A single phenylalanine, the only one in the chain, sits among the alanines and charged side chains of a helical surface on glutamyl-tRNA amidotransferase from Actinomycetota. That surface was the target for a 71-residue minibinder. All structures here were modelled, so every effect on binding is a prediction rather than a measurement.

The target, possibly one domain of the full protein: MTTLKEQLHEDLTAAIKARDELISSTLRLTLAAVTSAEVAGSTKRELSDDEVLQVIGKESKKRREAATAFEGAGRAEQAARERAEGEVLAGYLPKQLTDEELAGIVAAAVAESGASGPQGMGAVMKLVRPKVDGKADGGRVAAAVKAALAG

The starting binder: SDERRRKIAFIRAAFRYVLDNSGGIEAPLDALFDLFMEEFRDDPVIQEPIRNLHVAAKRELEVRRARRANQ

In silico complex, binder last:
Amino acid sequence: MTTLKEQLHEDLTAAIKARDELISSTLRLTLAAVTSAEVAGSTKRELSDDEVLQVIGKESKKRREAATAFEGAGRAEQAARERAEGEVLAGYLPKQLTDEELAGIVAAAVAESGASGPQGMGAVMKLVRPKVDGKADGGRVAAAVKAALAG
Amino acid sequence: SDERRRKIAFIRAAFRYVLDNSGGIEAPLDALFDLFMEEFRDDPVIQEPIRNLHVAAKRELEVRRARRANQ
């Protein structure tokens, strides 16, 4: 049975052979992040598949945030590259909620809670979190809730 | 090996420290990279993490610079 870490190595090897610079660069840095996590504490350990998945998720989030930062700074080519790397990593993650799916869950939670305005944030988040866990990051969810309570 | 893992952990910590304390300047990261590549010139297995950590640190620096420009 092939572990996720082994799958990343196999995919990296295939990308190098195919001269696919986008995929090979992305996976090389992702495996570097796995190594960093394995050596970060006082314990020496190999990451489980779930822990590798968490690393991939964090690397994906970094690309999204970097793209936003570069776009805001007027650096469109760097933003586009970060988004492309994020798409490579998305292929390893469980299916994420679309913006429409997330908005629907949030709207239902707002209606159920009866909350309005920013003071309702905690109540709505409490209802939303179990429905989106693993399918949308917390910053994305918080932004959606904030928007729904404003409007 | 355990020795190689300890070396990688040290190298990682050094890149992180310099990244966090460089004031947005790349030159200290490049200097650290040159130092480690010379020290480990005979160990290609350790050289690969050094290259990857250097690239990752410089990319994080560029993101931090972009964030400051937005503020």

The binder began with two helices against the target. Its first helix lay across target Ser36, Val39 and Lys44. Its third ran from target Arg28 and Ala32, past Glu82 and Glu85, to the phenylalanine, Phe70.

## Trial 1: Position 13

Swapping in A13S was predicted to leave a far weaker binder. Ala13, in the binder's first helix, had no steady contact with the target, and the serine variant could not be placed on the target with confidence. Serine is more polar than alanine and less suited to helices, so it may have unsettled the fold, but the contacts offered no explanation. The starting design remained the running best.

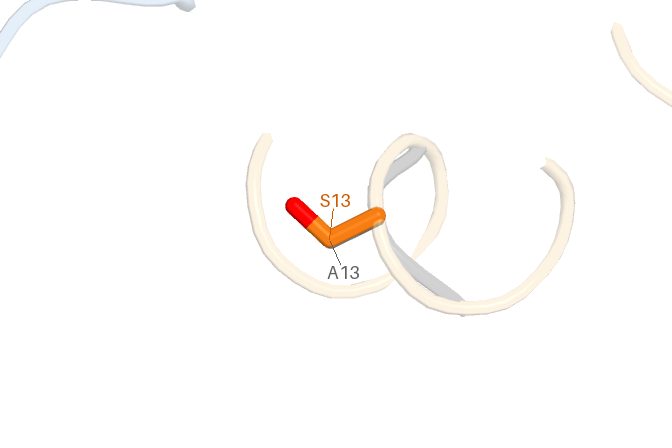
A13S, with the old side chain in gray and the new one in orange; target residues, blue in these close-ups, are too distant to appear here. Dashes in these pictures mark polar contacts in a single prediction; the description keeps to bonds found in a majority of the models.

## Trial 2: Position 51

For R51I, the affinity prediction was an improvement over the running best. Neither arginine nor isoleucine made steady contact with the target from this spot in the third helix, so the cause was unclear. Removing a positive charge may have eased the approach to target Arg28. The mutation was carried forward.

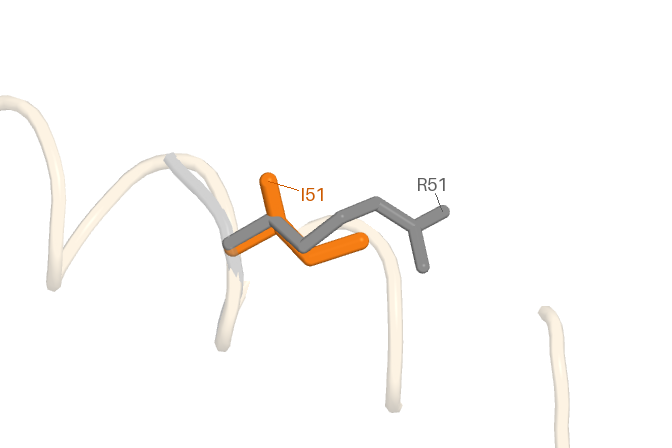
R51I, with no target residue near enough to be drawn.

## Trial 3: Positions 5, 34 and 70

Introducing R5W, D34E and N70Q greatly increased predicted affinity. In the first helix, Arg5 had rested against target Lys44, another positive residue. Trp5 kept that contact, spread onto target Val39 and Thr43, and hydrogen-bonded to the backbone of Glu38. Position 34, in the second helix, stayed off the interface. Near the binder's tip, Gln70 lay against target Ala69 and Gly72, giving up asparagine's hydrogen bonds to the backbone of Ala69 and Ala73.

Elsewhere, binder Arg12 reached target Val39, binder Ile51 met target Arg28, and binder Glu48 gained a hydrogen bond to target His9. A broad ring covering a valine and the adjoining loop is a plausible source of the gain, but this trial did not isolate it. All three mutations joined the running best.

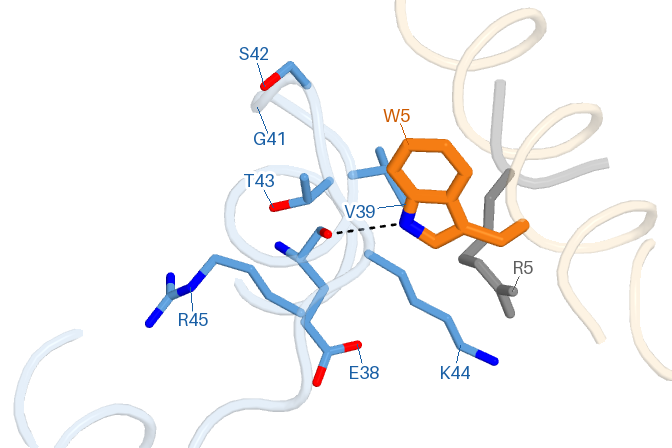
R5W beside target Glu38, Val39, Thr43 and Lys44.

## Trial 4: Positions 12, 52 and 62

Modelled binding by the R12E, N52F and E62R variant trailed the running best by a wide margin. In the first helix, Glu12 still touched target Ser36 and Val39 and added a hydrogen bond to the serine. In the third, Phe52 lay against target Arg28 and Ala32 but lacked Asn52's hydrogen bond to Arg28. Reversing the charge at binder position 62 broke a salt bridge with target Arg75 and left little contact with Phe70.

The binder also lost its hydrogen bonds to target Glu38 and His9, along with Ile51's contact. The missing polar pairings probably hurt, though no one mutation could be blamed. None was kept.

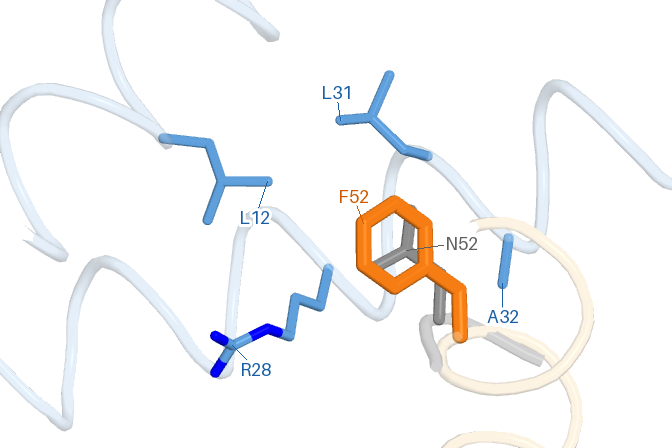
N52F with target Leu12, Arg28, Leu31 and Ala32.

## Trial 5: Position 48

Swapping in E48V gave a much weaker binder in the model. Glu48, in the third helix, had hydrogen-bonded to target His9, whereas the short, nonpolar valine found no steady partner. Binder Ile51 and Asn52 also let go of target Arg28, and new contacts from the first helix to target Ser36 and Ser42 did not compensate. This single change suggested that the glutamate helped seat the neighbouring turn of helix. Glu48 stayed.

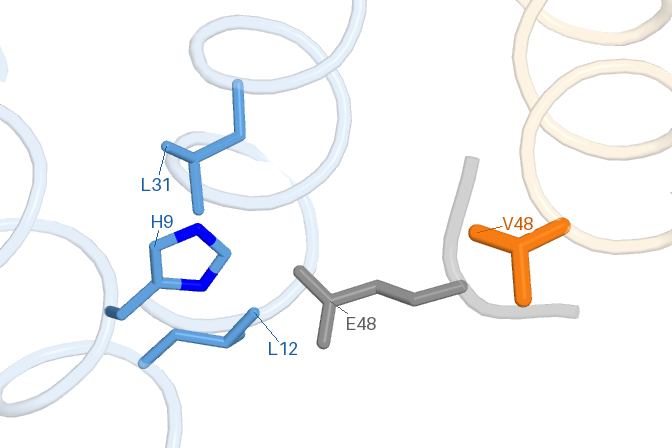
E48V near target His9, Leu12 and Leu31.

## Trial 6: Serine at position 49

For P49S, computed affinity showed no real departure from the running best. Proline and serine both just grazed target Thr35 from the third helix, so there seemed little to gain or lose. Pro49 was retained.

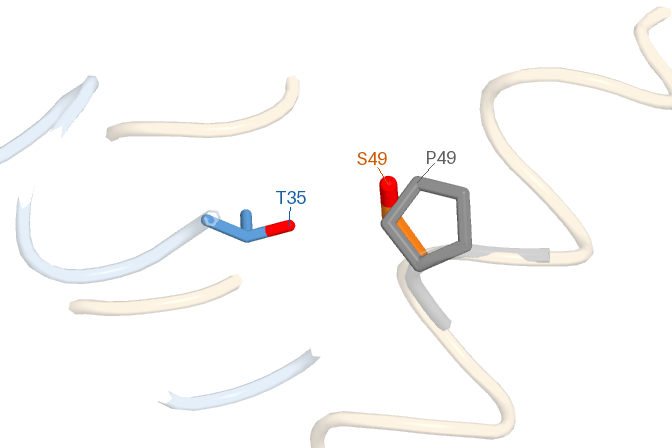
P49S next to target Thr35.

## Trial 7: Positions 48, 52 and 66

Introducing E48V, N52W and A66F into the third helix decreased predicted affinity. Val48 again lacked the bond to target His9. Trp52 gave up the hydrogen bond to target Arg28 but widened its reach to His9, Leu12 and Leu31. Phe66 added target Ala73 and Arg75 to alanine's contacts with Ala69 and Phe70. Meanwhile, binder Ile51 and Val55 came away from target Arg28.

The decline was milder than with E48V alone, so the two rings together may have recovered some ground. The running best was unchanged.

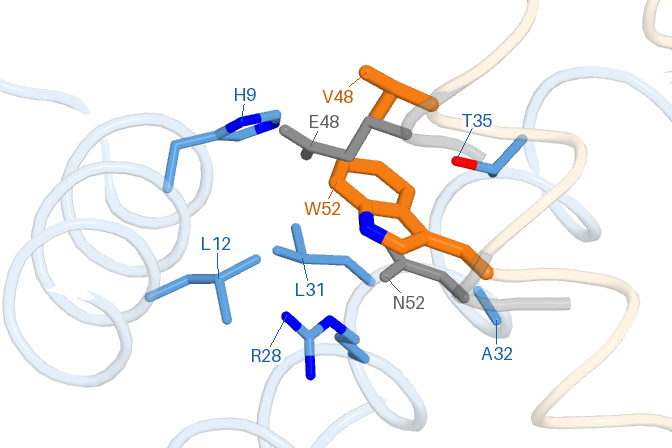
N52W and E48V among target His9, Leu12, Arg28, Leu31, Ala32 and Thr35.

## Trial 8: Position 5

Predicted binding by the W5F variant resembled that of the running best. Phenylalanine covered target Val39, Thr43 and Lys44 as tryptophan had, but had no ring NH to donate to the Glu38 backbone. The aromatic surface therefore appeared to matter more than that hydrogen bond. Trp5 stayed in place.

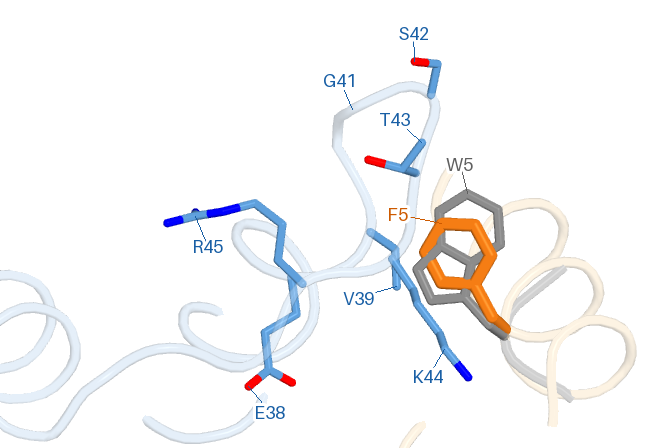
W5F beside target Glu38, Val39, Thr43 and Lys44.

## Trial 9: Positions 48, 52 and 67

Swapping in E48D, N52L and R67Q was predicted to weaken the binder. Asp48 kept the negative charge but, one carbon shorter, did not hold target His9. Leu52 touched target Arg28 and Ala32 without asparagine's hydrogen bond, and binder Ile51 and Val55 slipped off Arg28. Position 67, late in the third helix, only skimmed the target before and after.

Reach may matter as well as charge at position 48, although the accompanying mutations clouded that reading. The set was dropped.

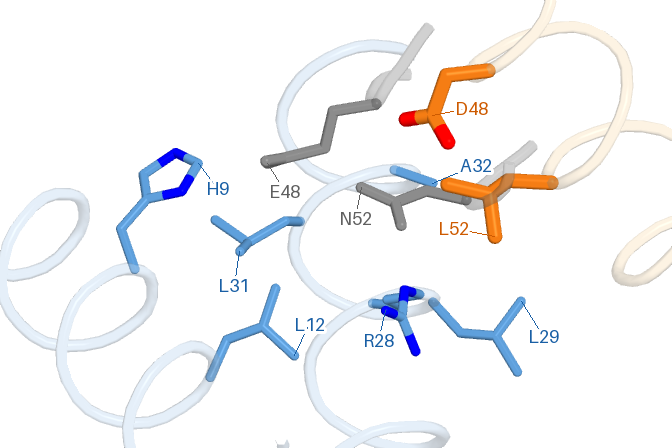
N52L and E48D with target residues including His9, Arg28 and Ala32.

## Trial 10: Positions 48, 67 and 70

For E48Y, R67D and Q70I, the affinity prediction was a steep decline from the running best. The mutations replaced the glutamate bonded to target His9, an arginine that brushed target Glu65, and the glutamine lying on target Ala69 and Gly72. No reliable arrangement of the complex emerged, so the new contacts were unknown. Losing the histidine's partner and placing an acid near Glu65 were both possible causes. Nothing was carried forward.

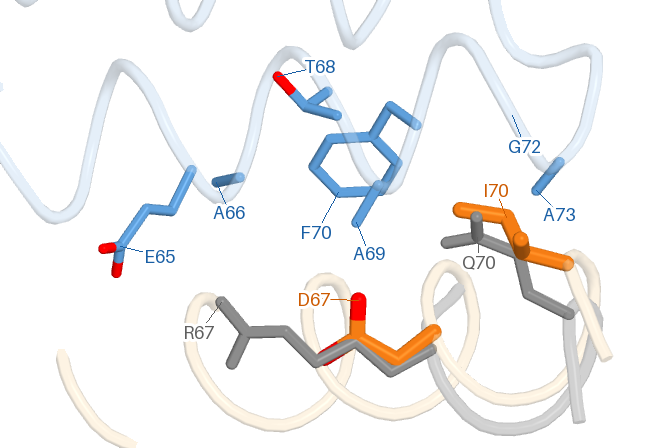
Q70I and R67D, laid onto the earlier design's pose, near target Glu65, Ala66, Ala69 and Gly72.

## Trial 11: Positions 5, 12 and 34

Introducing W5F, R12Y and E34D sharply decreased modelled affinity. Phe5 again kept its packing without the backbone bond, and Asp34 made no steady contact. Tyr12 preserved arginine's contacts with target Ser36 and Val39, added Thr35, and hydrogen-bonded to the backbone of Ala32. In the binder's third helix, however, Glu48 lost target His9, Ile51 left target Arg28, and Asn52 lost its hydrogen bond to that arginine.

Since W5F alone had been neutral and position 34 lay off the interface, the likeliest suspect was the tyrosine, whose bulk may have shifted the binder. The variant was set aside.

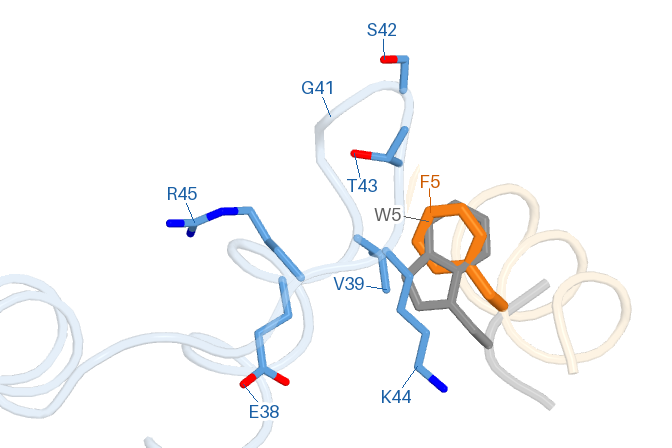
W5F with target Glu38, Val39 and the loop from Gly41 to Arg45.

## Trial 12: Alanine at position 49

Computed binding by the P49A variant was close to that of the running best. Alanine lost proline's faint contact with target Thr35 at no evident cost. Together with the serine result, this suggested that the interface did not depend on proline's rigid ring. The mutation was not adopted.

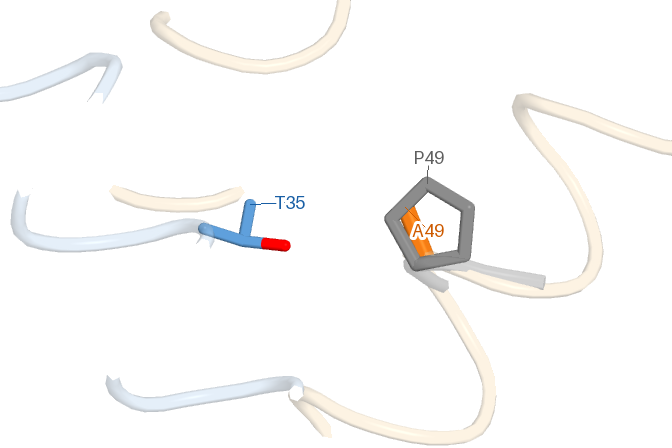
P49A next to target Thr35.

## Trial 13: Positions 55, 59 and 62

Swapping in V55T, R59Y and E62D was predicted to leave an about equally good binder. In the middle of the third helix, Arg59 had formed salt bridges with target Glu82 and Glu85 while sitting close to the like charges of Arg63 and Arg81. Tyr59 kept the contact with target Leu29 and hydrogen-bonded to Arg63 and Glu82, perhaps trading lost attraction for less repulsion.

Asp62 preserved both the salt bridge to target Arg75 and the contact with Phe70. Thr55 loosened valine's hold on target Arg28, and binder Val63 parted from target Ala66. Gains and losses may have cancelled, and the running best stood.

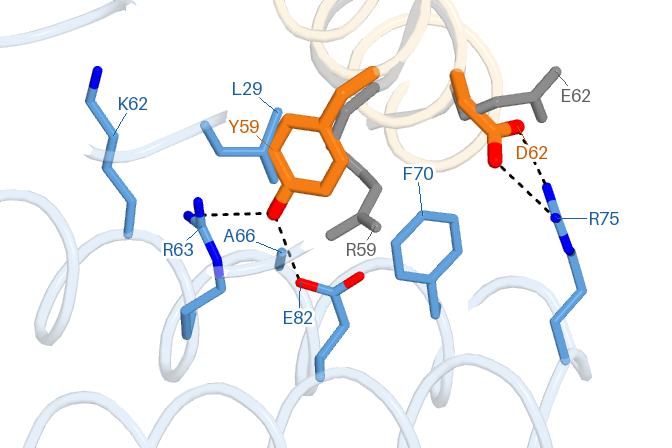
R59Y and E62D among target Leu29, Arg63, Phe70, Arg75 and Glu82.

## Trial 14: Valine at position 70

For Q70V, predicted affinity stayed about level with the running best. Glutamine had touched target Ala69 and Gly72, while valine touched Gly72 and Ala73. These small residues probably offered too shallow a surface to favor either side chain. Gln70 was kept.

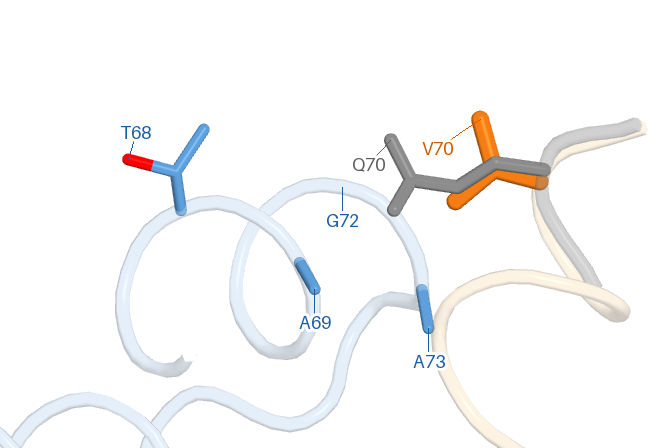
Q70V against target Thr68, Ala69, Gly72 and Ala73.

## Trial 15: Positions 5, 9 and 48

Introducing W5Q, A9V and E48T greatly decreased computed affinity. Gln5 hydrogen-bonded to the backbone of target Val39 and Lys44 instead of Glu38, and no longer covered Thr43. One turn along, Val9 only brushed target Val39, where the smaller alanine had fitted closely. Thr48 did not engage target His9, and the binder again lost Ile51's packing and Asn52's hydrogen bond at target Arg28.

Both contacting helices were disturbed, so the blame could not be divided. All three mutations were discarded.

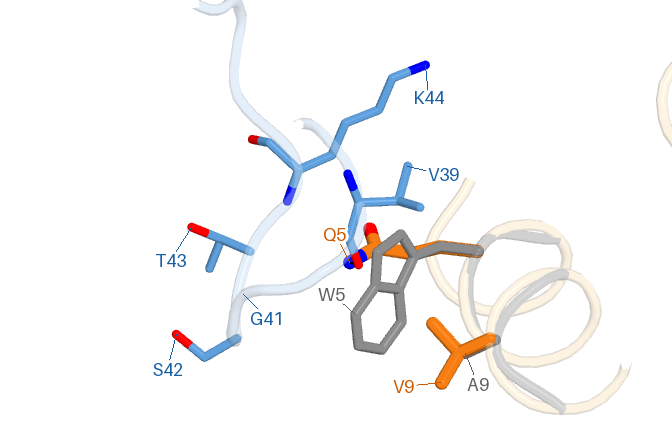
W5Q and A9V, with the old binder laid onto the new pose, near target Val39, Thr43 and Lys44.

## Trial 16: Positions 16, 55 and 70

Modelled binding by the R16Q, V55A and Q70N variant resembled that of the running best. Position 16, in the first helix, had no steady partner in either form. Ala55 gave up valine's contact with target Arg28 and just reached Leu29, while Asn70 restored the hydrogen bonds to the backbone of target Ala69 and Ala73. The effects were presumably small or offsetting, and none of the mutations was kept.

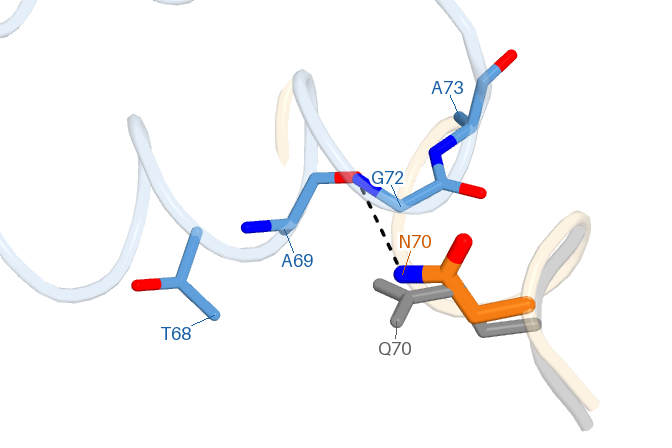
Q70N against target Thr68, Ala69, Gly72 and Ala73.

## Trial 17: Tyrosine at position 70

Swapping in Q70Y left a binder of about the same predicted strength. Despite its size, tyrosine touched only target Gly72, losing glutamine's contact with Ala69. The ring apparently found no pocket to fill, and Gln70 remained.

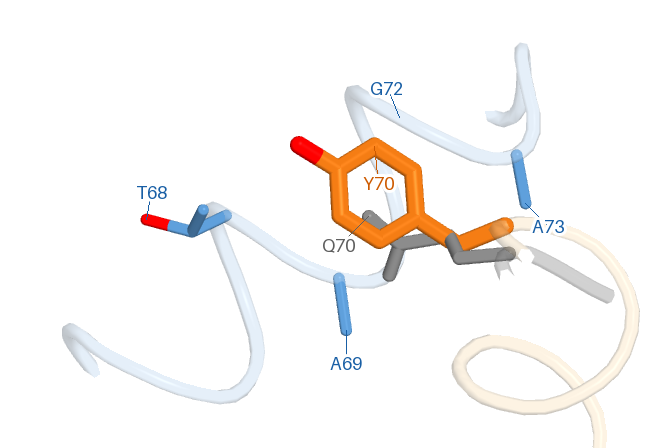
Q70Y against target Thr68, Ala69, Gly72 and Ala73.

## The resulting design

The overall best came from trial 3. It carried R5W, D34E, R51I and N70Q, had a confidently modelled interface, and was predicted to bind far better than the start.

Its sequence: SDERWRKIAFIRAAFRYVLDNSGGIEAPLDALFELFMEEFRDDPVIQEPIINLHVAAKRELEVRRARRAQQ

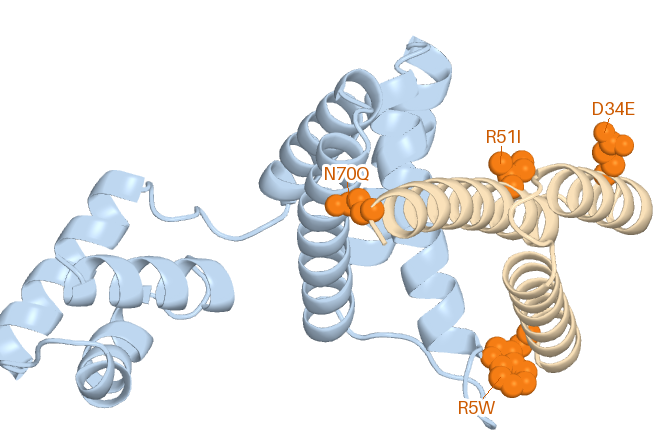
The whole final complex, with the target in pale blue, the binder in pale orange and the side chains that differ from the start as orange spheres.

## What this target wants

The predictions most clearly favored glutamate at binder position 48, long and polar enough to hydrogen-bond to target His9. Every variant that replaced it fared worse, though only valine was tried alone. Nearby, they favored isoleucine over arginine at 51 and, less certainly, asparagine at 52, both lying against target Arg28.

On the first helix, the models favored an aromatic ring at position 5, either tryptophan or phenylalanine, over target Val39, Thr43 and Lys44. Combined mutations also pointed toward keeping a small Ala9 and Arg12. On the third helix, an acid at 62 suited target Arg75, with binder Val63 and Ala66 covering target Phe70. Binder positions 49 and 70 tolerated varied side chains, and 55 and 59 accepted changes in combination.

The predictions argued against serine at 13 and, on evidence from a combined trial, against reversing the charges at 12 and 62. Above all, they disfavored adding contacts elsewhere at the expense of those with target His9 and Arg28.